A phenylalanine, the last of three in a row along one strand, lies at the heart of the site studied here on a peptidase S24 and S26 domain protein from Thermodesulfobium. A 70-residue minibinder was modelled against this target. Every structure and binding outcome below was predicted by computer, and none was measured.

Target sequence: MQRTGFPSPARNYEKLDLDFNKLLIDSPSSTFFFKTKRDYKELGLKNGDIIIVDRSKNPKKSVLSVVLLDGRLTIKDTSDIKPETEIFGKITYVIRKL

Starting binder sequence: MMKLKFIGISKENGNEVSGVVIEVEVPDDISEEEMEEVIEDGSEELKEKGITEFYVVYEKDDFYIYKRYN

Structure prediction before any mutation:
């Protein structure tokens, strides 16, 4: 039996609407799911990660985004790209199966 | 060439089931506008089959890409 001071997972679920589409997706028509085929070690991303990409958002400084570089999609922190770089969309979530 | 898979979503006995309904090949350098046209055409074909909720799945560069439509 757990004691006070440790919230149980069941109590947390009682507070949440568990429709993950509502929790994770602000703009369904502009949202893509990407699954990575490689690591992005400097960004803390691993092969097989699922990233939620929202094309309706304008990325601010120091956020991860999917961008076009040399005609190819990749992931960059927006602080590390030139201002003229075409941005596909902002990464809003990373989901990793353990 | 990229292969776009249209995965239809339906319910069977209260359970969600899905499967590939249409596959379309497009050039790797297809424009965003042309891609939207291909997807709209596929959507109309799915509607004729009674399917209004689907994903499109394709592979580009270092990604598998999924987009839901309904």
């Amino acid at each position: 039996m757990q004691r006070t001071g440790f919230p149980s997972p069941a109590r947390n679920y009682e507070k949440l609407d568990l429709d993950f589409n509502k929790l994770l997706i602000d703009s369904p028509s502009s949202t893509f799911f990407f699954k990575t085929k490689r690591d992005y070690k400097e960004l803390g991303l691993k092969n097989g990660d699922i990233i939620i990409v929202d094309r309706s958002k304008n990325p601010k400084k120091s956020v991860l985004s999917v961008v076009l570089l040399d005609g190819r999609l990749t992931i960059k922190d927006t602080s590390d790209i030139k201002p003229e770089t075409e941005i596909f969309g902002k990464i809003t979530y990373v989901i990793r199966k353990l | 060439m990229m292969k776009l898979k249209f995965i239809g979503i339906s319910k069977e006995n209260g359970n969600e089931v899905s499967g590939v309904v249409i596959e379309v090949e497009v050039p790797d350098d297809i424009s965003e506008e042309e891609m939207e046209e291909v997807i709209e055409d596929g959507s109309e074909e799915l509607k004729e089959k009674g399917i209004t909720e689907f994903y499109v799945v394709y592979e580009k560069d270092d990604f598998y890409i999924y987009k839901r439509y309904n």

In the starting model, the binder's fourth strand paired with the target strand carrying that phenylalanine, F34. Binder F63 lay among target F34, T36, Y40, L73, T74 and I75, while binder E32, E59 and D61 formed salt bridges with target R55, K37 and R72, respectively. Each mutant was compared with the parent, the best design up to that point, and its mutations were carried forward only if it improved on that design. All mutations refer to the binder.

## Mutant 1

F63Y, Y64V and I65M, all in the fourth strand, were predicted to diminish binding sharply. In the parent, F63 had occupied its largely hydrophobic pocket, Y64 had rested against target K35 and K37, and I65 against target F32 and F34. The mutant could not be placed reliably, so the loss could not be traced to any one contact.

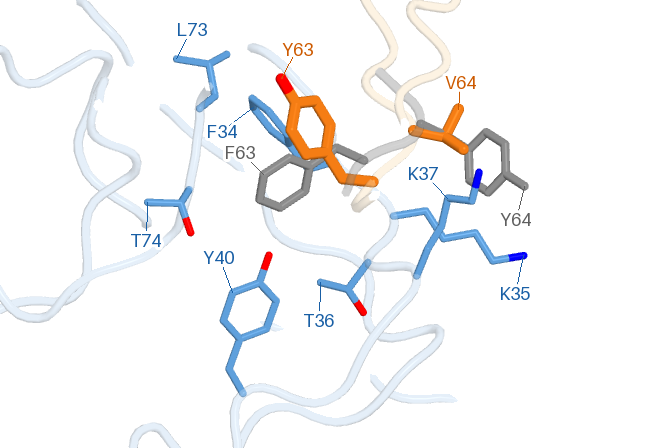
F63Y and Y64V near target F34, K35, K37 and Y40, with old side chains in gray, new ones in orange and target residues in blue. In every panel, a dashed line is a polar contact in that particular model; a bond that most other predictions lack is treated as absent in the text.

## Mutant 2

Combining E32D, D61R and Y64F was predicted to diminish binding. On the binder's helix, the shorter D32 no longer reached target R55. In the loop before the fourth strand, R61 replaced a salt bridge to target R72 with a close pair of positive charges, a plausible source of repulsion. F64 kept its backbone hydrogen bond to target K35 but no longer nestled against that residue.

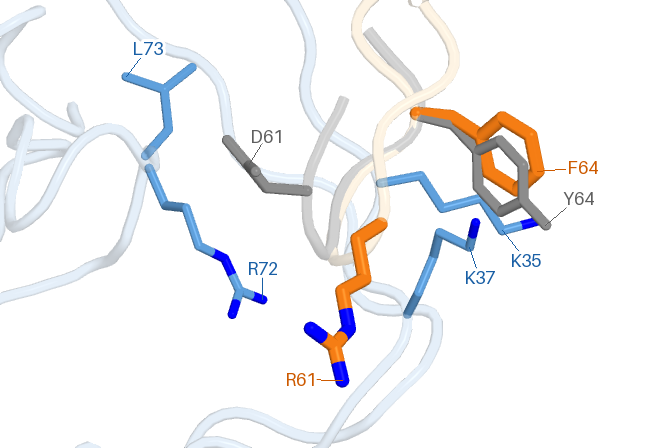
Y64F and D61R beside target K35, K37, R72 and L73.

## Mutant 3

D62T, F63L and I65T were predicted to diminish binding greatly. Loop residue D62 had made a backbone hydrogen bond with target K37 and touched target R38. No dependable complex emerged, but a smaller side chain at 63 and a more polar one at 65 may have covered the hydrophobic surface around target F34 less well.

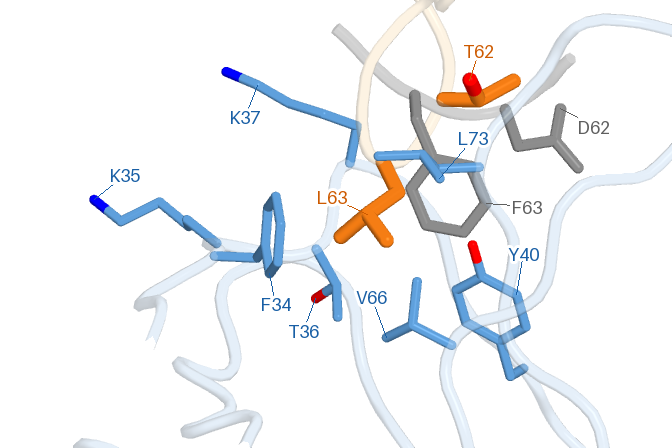
F63L and D62T with target F34, T36, K37 and Y40.

## Mutant 4

With K60Y, D62T and Y64V, the model predicted diminished binding. Y60, in the third strand, kept the lysine's contact with target L73 and added hydrogen bonds to target K37 and L73. T62 and V64 retained their backbone pairing but made less side-chain contact. Elsewhere, binder E59 lost its salt bridge to target K37, and binder D61 loosened against target R72 and L73, which may have outweighed the new bonds.

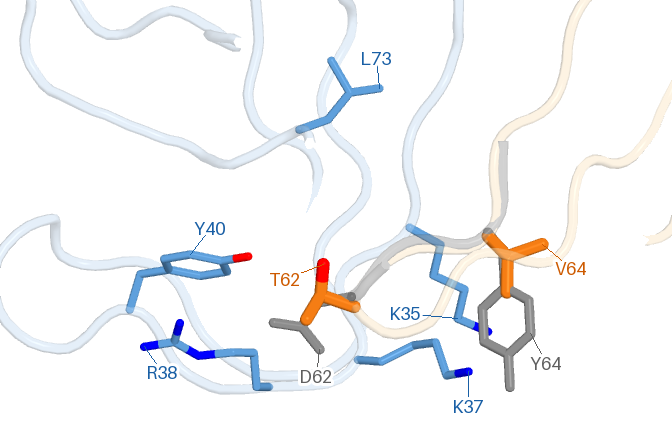
D62T and Y64V near target K35, K37 and R38.

## Mutant 5

E32D, F63Y and Y64R together were predicted to diminish binding severely. This time D32 kept the salt bridge to target R55, and Y63 held the pocket contacts while adding a hydrogen bond to target Y40. R64 stayed paired with the target backbone but lay against neither K35 nor K37. A positive charge beside these target lysines may have been unfavorable, as may a hydroxyl in the pocket.

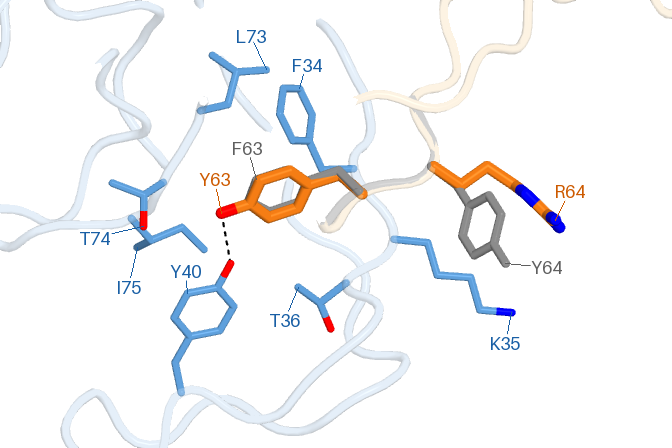
F63Y and Y64R among target F34, K35, Y40 and L73.

## Mutant 6

E32M, Y66Q and N70S were predicted to boost binding, and this mutant became the parent. M32 gave up the salt bridge to target R55 and settled against target L73 and F88, a nonpolar patch suited to a flexible, hydrophobic side chain. In the fourth strand, Q66 kept the backbone hydrogen bond to target F33 without the tyrosine's side-chain contact. Position 70, at the chain's end, stayed clear of the target. M32 was the likeliest contributor, though it was not tested alone.

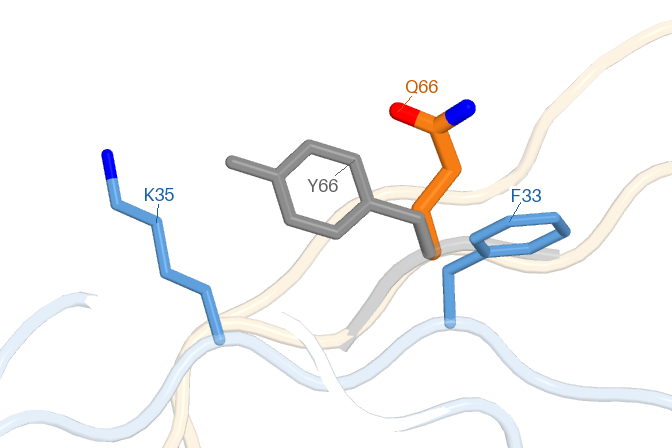
Y66Q beside target F33 and K35.

## Mutant 7

For E59L, K60E and D62K, the prediction was greatly diminished binding. The complex could not be modelled with confidence. Leucine could not reproduce the salt bridge from third-strand E59 to target K37, and K62 would have brought positive charge toward target K37 and R38. The charge was also reversed at position 60, which had touched target L73.

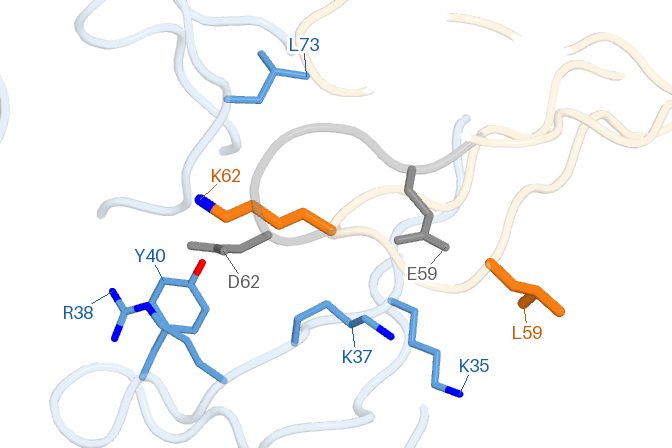
D62K and E59L near target K35, K37 and R38.

## Mutant 8

E59L, K60M and K67L were predicted to diminish binding steeply. All three replaced charged strand residues with hydrophobic ones, and the binder's placement became uncertain. The parent's E59 had paired with target K37, its K60 had touched target L73, and its K67 had hydrogen-bonded to the backbone of target S29. Losing the polar anchors at 59 and 67 may have unsettled the sheet's position.

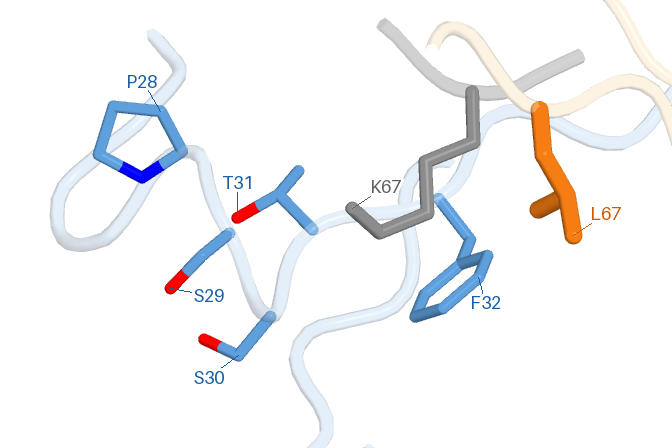
K67L alongside target S29, S30, T31 and F32.

## Mutant 9

Introducing M32F, E36G and Y64H was predicted to diminish binding. The new phenylalanine met target L73 and F88 just as methionine had, and position 36 remained out of contact. H64 preserved the backbone bond but no longer leaned on target K35 and K37. That loss may have mattered, and glycine may also have destabilized the binder's helix.

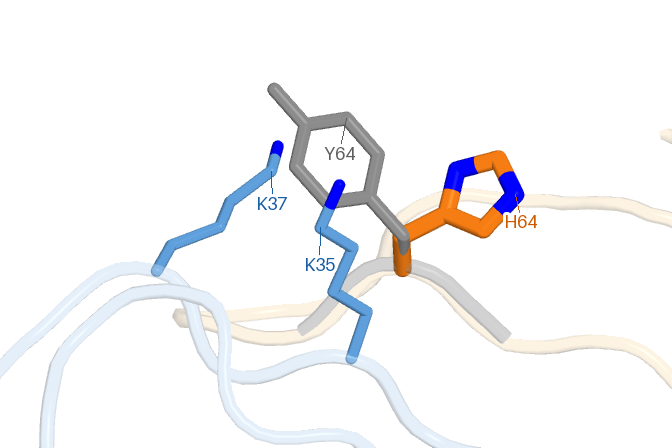
Y64H next to target K35 and K37.

## Mutant 10

Y58K, F63L and R68L were predicted to diminish binding substantially. Of these strand residues, Y58 had only grazed target F32 and R68 had made no lasting contact, whereas F63 had been deeply engaged. No trustworthy arrangement was found. Because mutant 3 also carried F63L and fared similarly, the loss of the aromatic ring was the leading suspect.

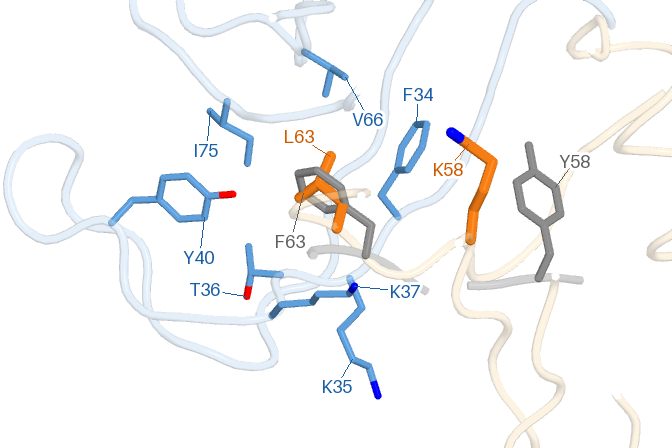
F63L and Y58K with target F34, T36, Y40 and I75.

## Mutant 11

The model predicted that D61K, Y64F and I65V would diminish binding. F64 and V65 kept their predecessors' contacts, but K61 lost the hydrogen bond to target L73 and set a positive charge beside target R72 in place of a salt bridge. Binder M32 also slipped off target L73. As in mutant 2, repulsion was a reasonable explanation, although both mutants shared Y64F too.

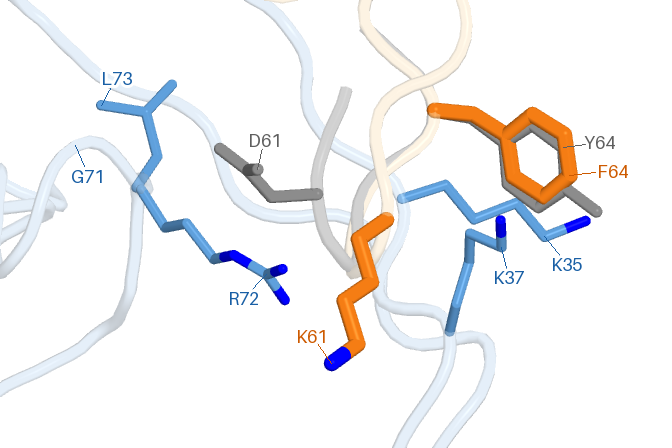
Y64F and D61K beside target K35, K37, R72 and L73.

## Mutant 12

E36D, D62E and K67L were predicted to diminish binding heavily. This was despite new salt bridges from binder D36 to target R55 and from binder E62 to target R38. L67 still touched target F32 but lost the hydrogen bond to target S29 and the contact with target S30, while binder M32 shifted from target L73 toward target L68 and E86. The added charge pairs apparently could not compensate.

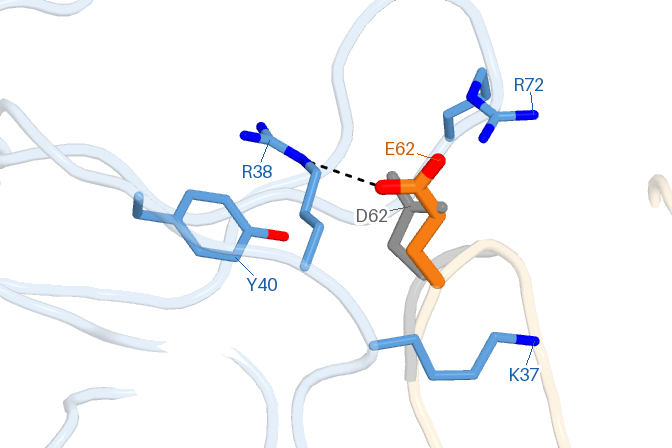
D62E near target K37, R38 and Y40.

## Mutant 13

Together, D62N, F63Y and Q66T were predicted to diminish binding. N62 and T66 kept their backbone hydrogen bonds, though N62 left target R38. Y63 again bonded to target Y40, but here it lost touch with target T36 and T74, suggesting that the extra hydroxyl did not suit the pocket.

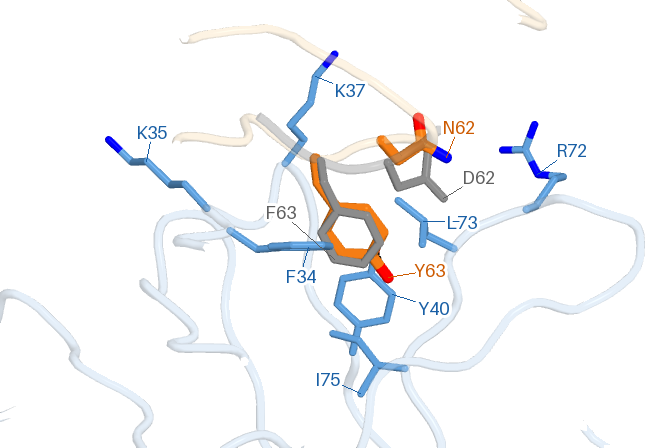
F63Y and D62N with target F34, K37, Y40 and L73.

## Mutant 14

E59D, F63M and I65D were predicted to diminish binding drastically. No binding mode could be assigned with confidence. M63 lacked the ring that had occupied the pocket, D65 would have put a charge where isoleucine had touched target F34, and the shorter D59 may have struggled to reach target K37.

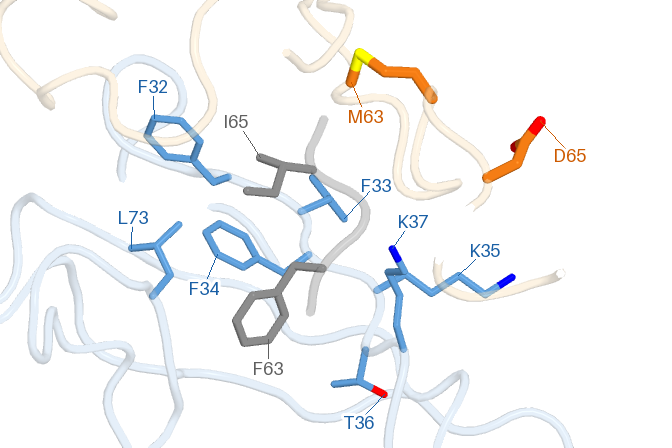
F63M and I65D, laid onto the parent's pose, near target F32, F34, T36 and L73.

## Mutant 15

The model predicted that E33D, D62G and Y64D would boost binding, and this mutant became the parent. D64 kept the backbone hydrogen bond to target K35 and formed a salt bridge with target K37, so an acid now complemented the lysines that tyrosine had merely rested against. G62 gave up the backbone bond to target K37 and only brushed the target, though its flexibility may have eased the loop. D33, on the helix, made no steady contact, and binder K60 left target L73. The new salt bridge was a plausible cause of the gain, but no mutant isolated it.

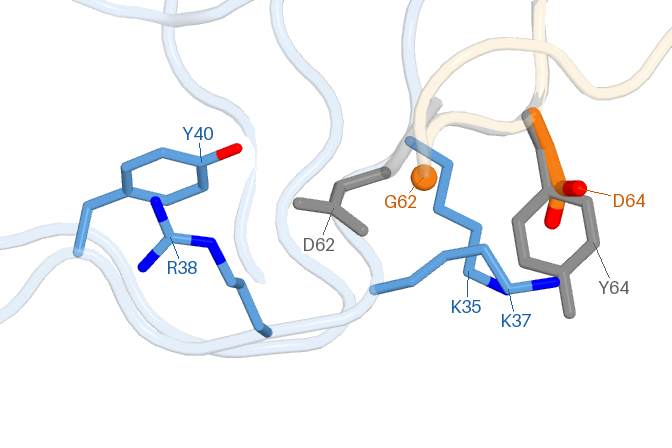
Y64D and D62G beside target K35, K37 and R38.

## Mutant 16

G62Y, K67H and R68I were predicted to diminish binding markedly. The model gave no secure placement for the binder. A bulky tyrosine may have strained the loop at 62, and histidine may have been too short to reproduce the hydrogen bond from K67 to target S29. R68 had only skimmed target P28.

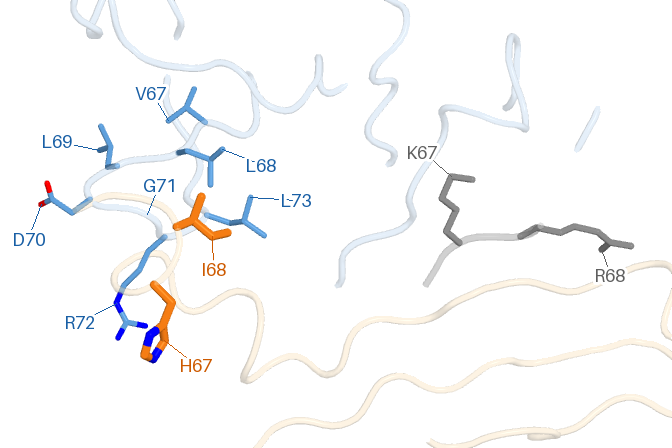
K67H and R68I, laid onto the parent's pose, with target L68, G71, R72 and L73.

## Mutant 17

G19Q, E40A and K49L were predicted to leave binding essentially unchanged, so the parent was kept. Position 19, in the second strand, and positions 40 and 49, on the helix, had no sustained contact with the target before or after mutation.

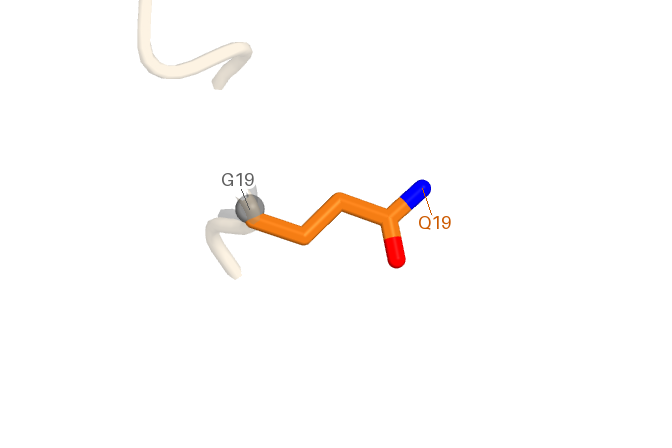
G19Q, with no target residue close enough to be drawn.

## Final design and preferences of the site

Mutant 15 was the best design overall. It carried E32M, E33D, D62G, Y64D, Y66Q and N70S, had a confidently modelled interface, and was predicted to bind better than the starting design.

Final binder sequence: MMKLKFIGISKENGNEVSGVVIEVEVPDDISMDEMEEVIEDGSEELKEKGITEFYVVYEKDGFDIQKRYS

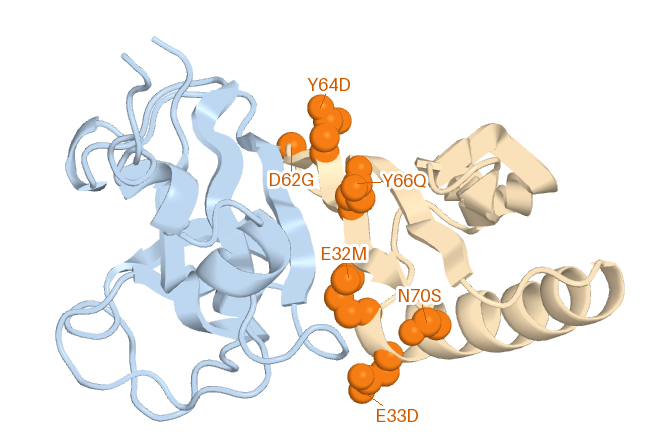
The whole final complex, with the target in pale blue, the binder in pale orange and side chains that differ from the start as orange spheres.

Because mutations were always made in groups, the preferences at individual positions remained inferences. The predictions favored a binder strand paired with target F33 and K35 through the backbone at positions 66 and 64. On that strand they favored phenylalanine at 63 for the pocket by target F34 and Y40, and isoleucine at 65 against target F34. Methionine at binder position 32 suited target L73 and F88.

Around this hydrophobic center, they favored acids at binder positions 59 and 64 for target K37, and at 61 for target R72. Lysine at 67 anchored the strand's far end to target S29, and glycine was accommodated at 62.

The predictions argued against replacing binder F63, even with tyrosine, against removing binder E59 or K67, and against positive charge at binder positions 61, 62 or 64. Extra hydrogen bonds or salt bridges were not enough when established contacts were lost alongside them.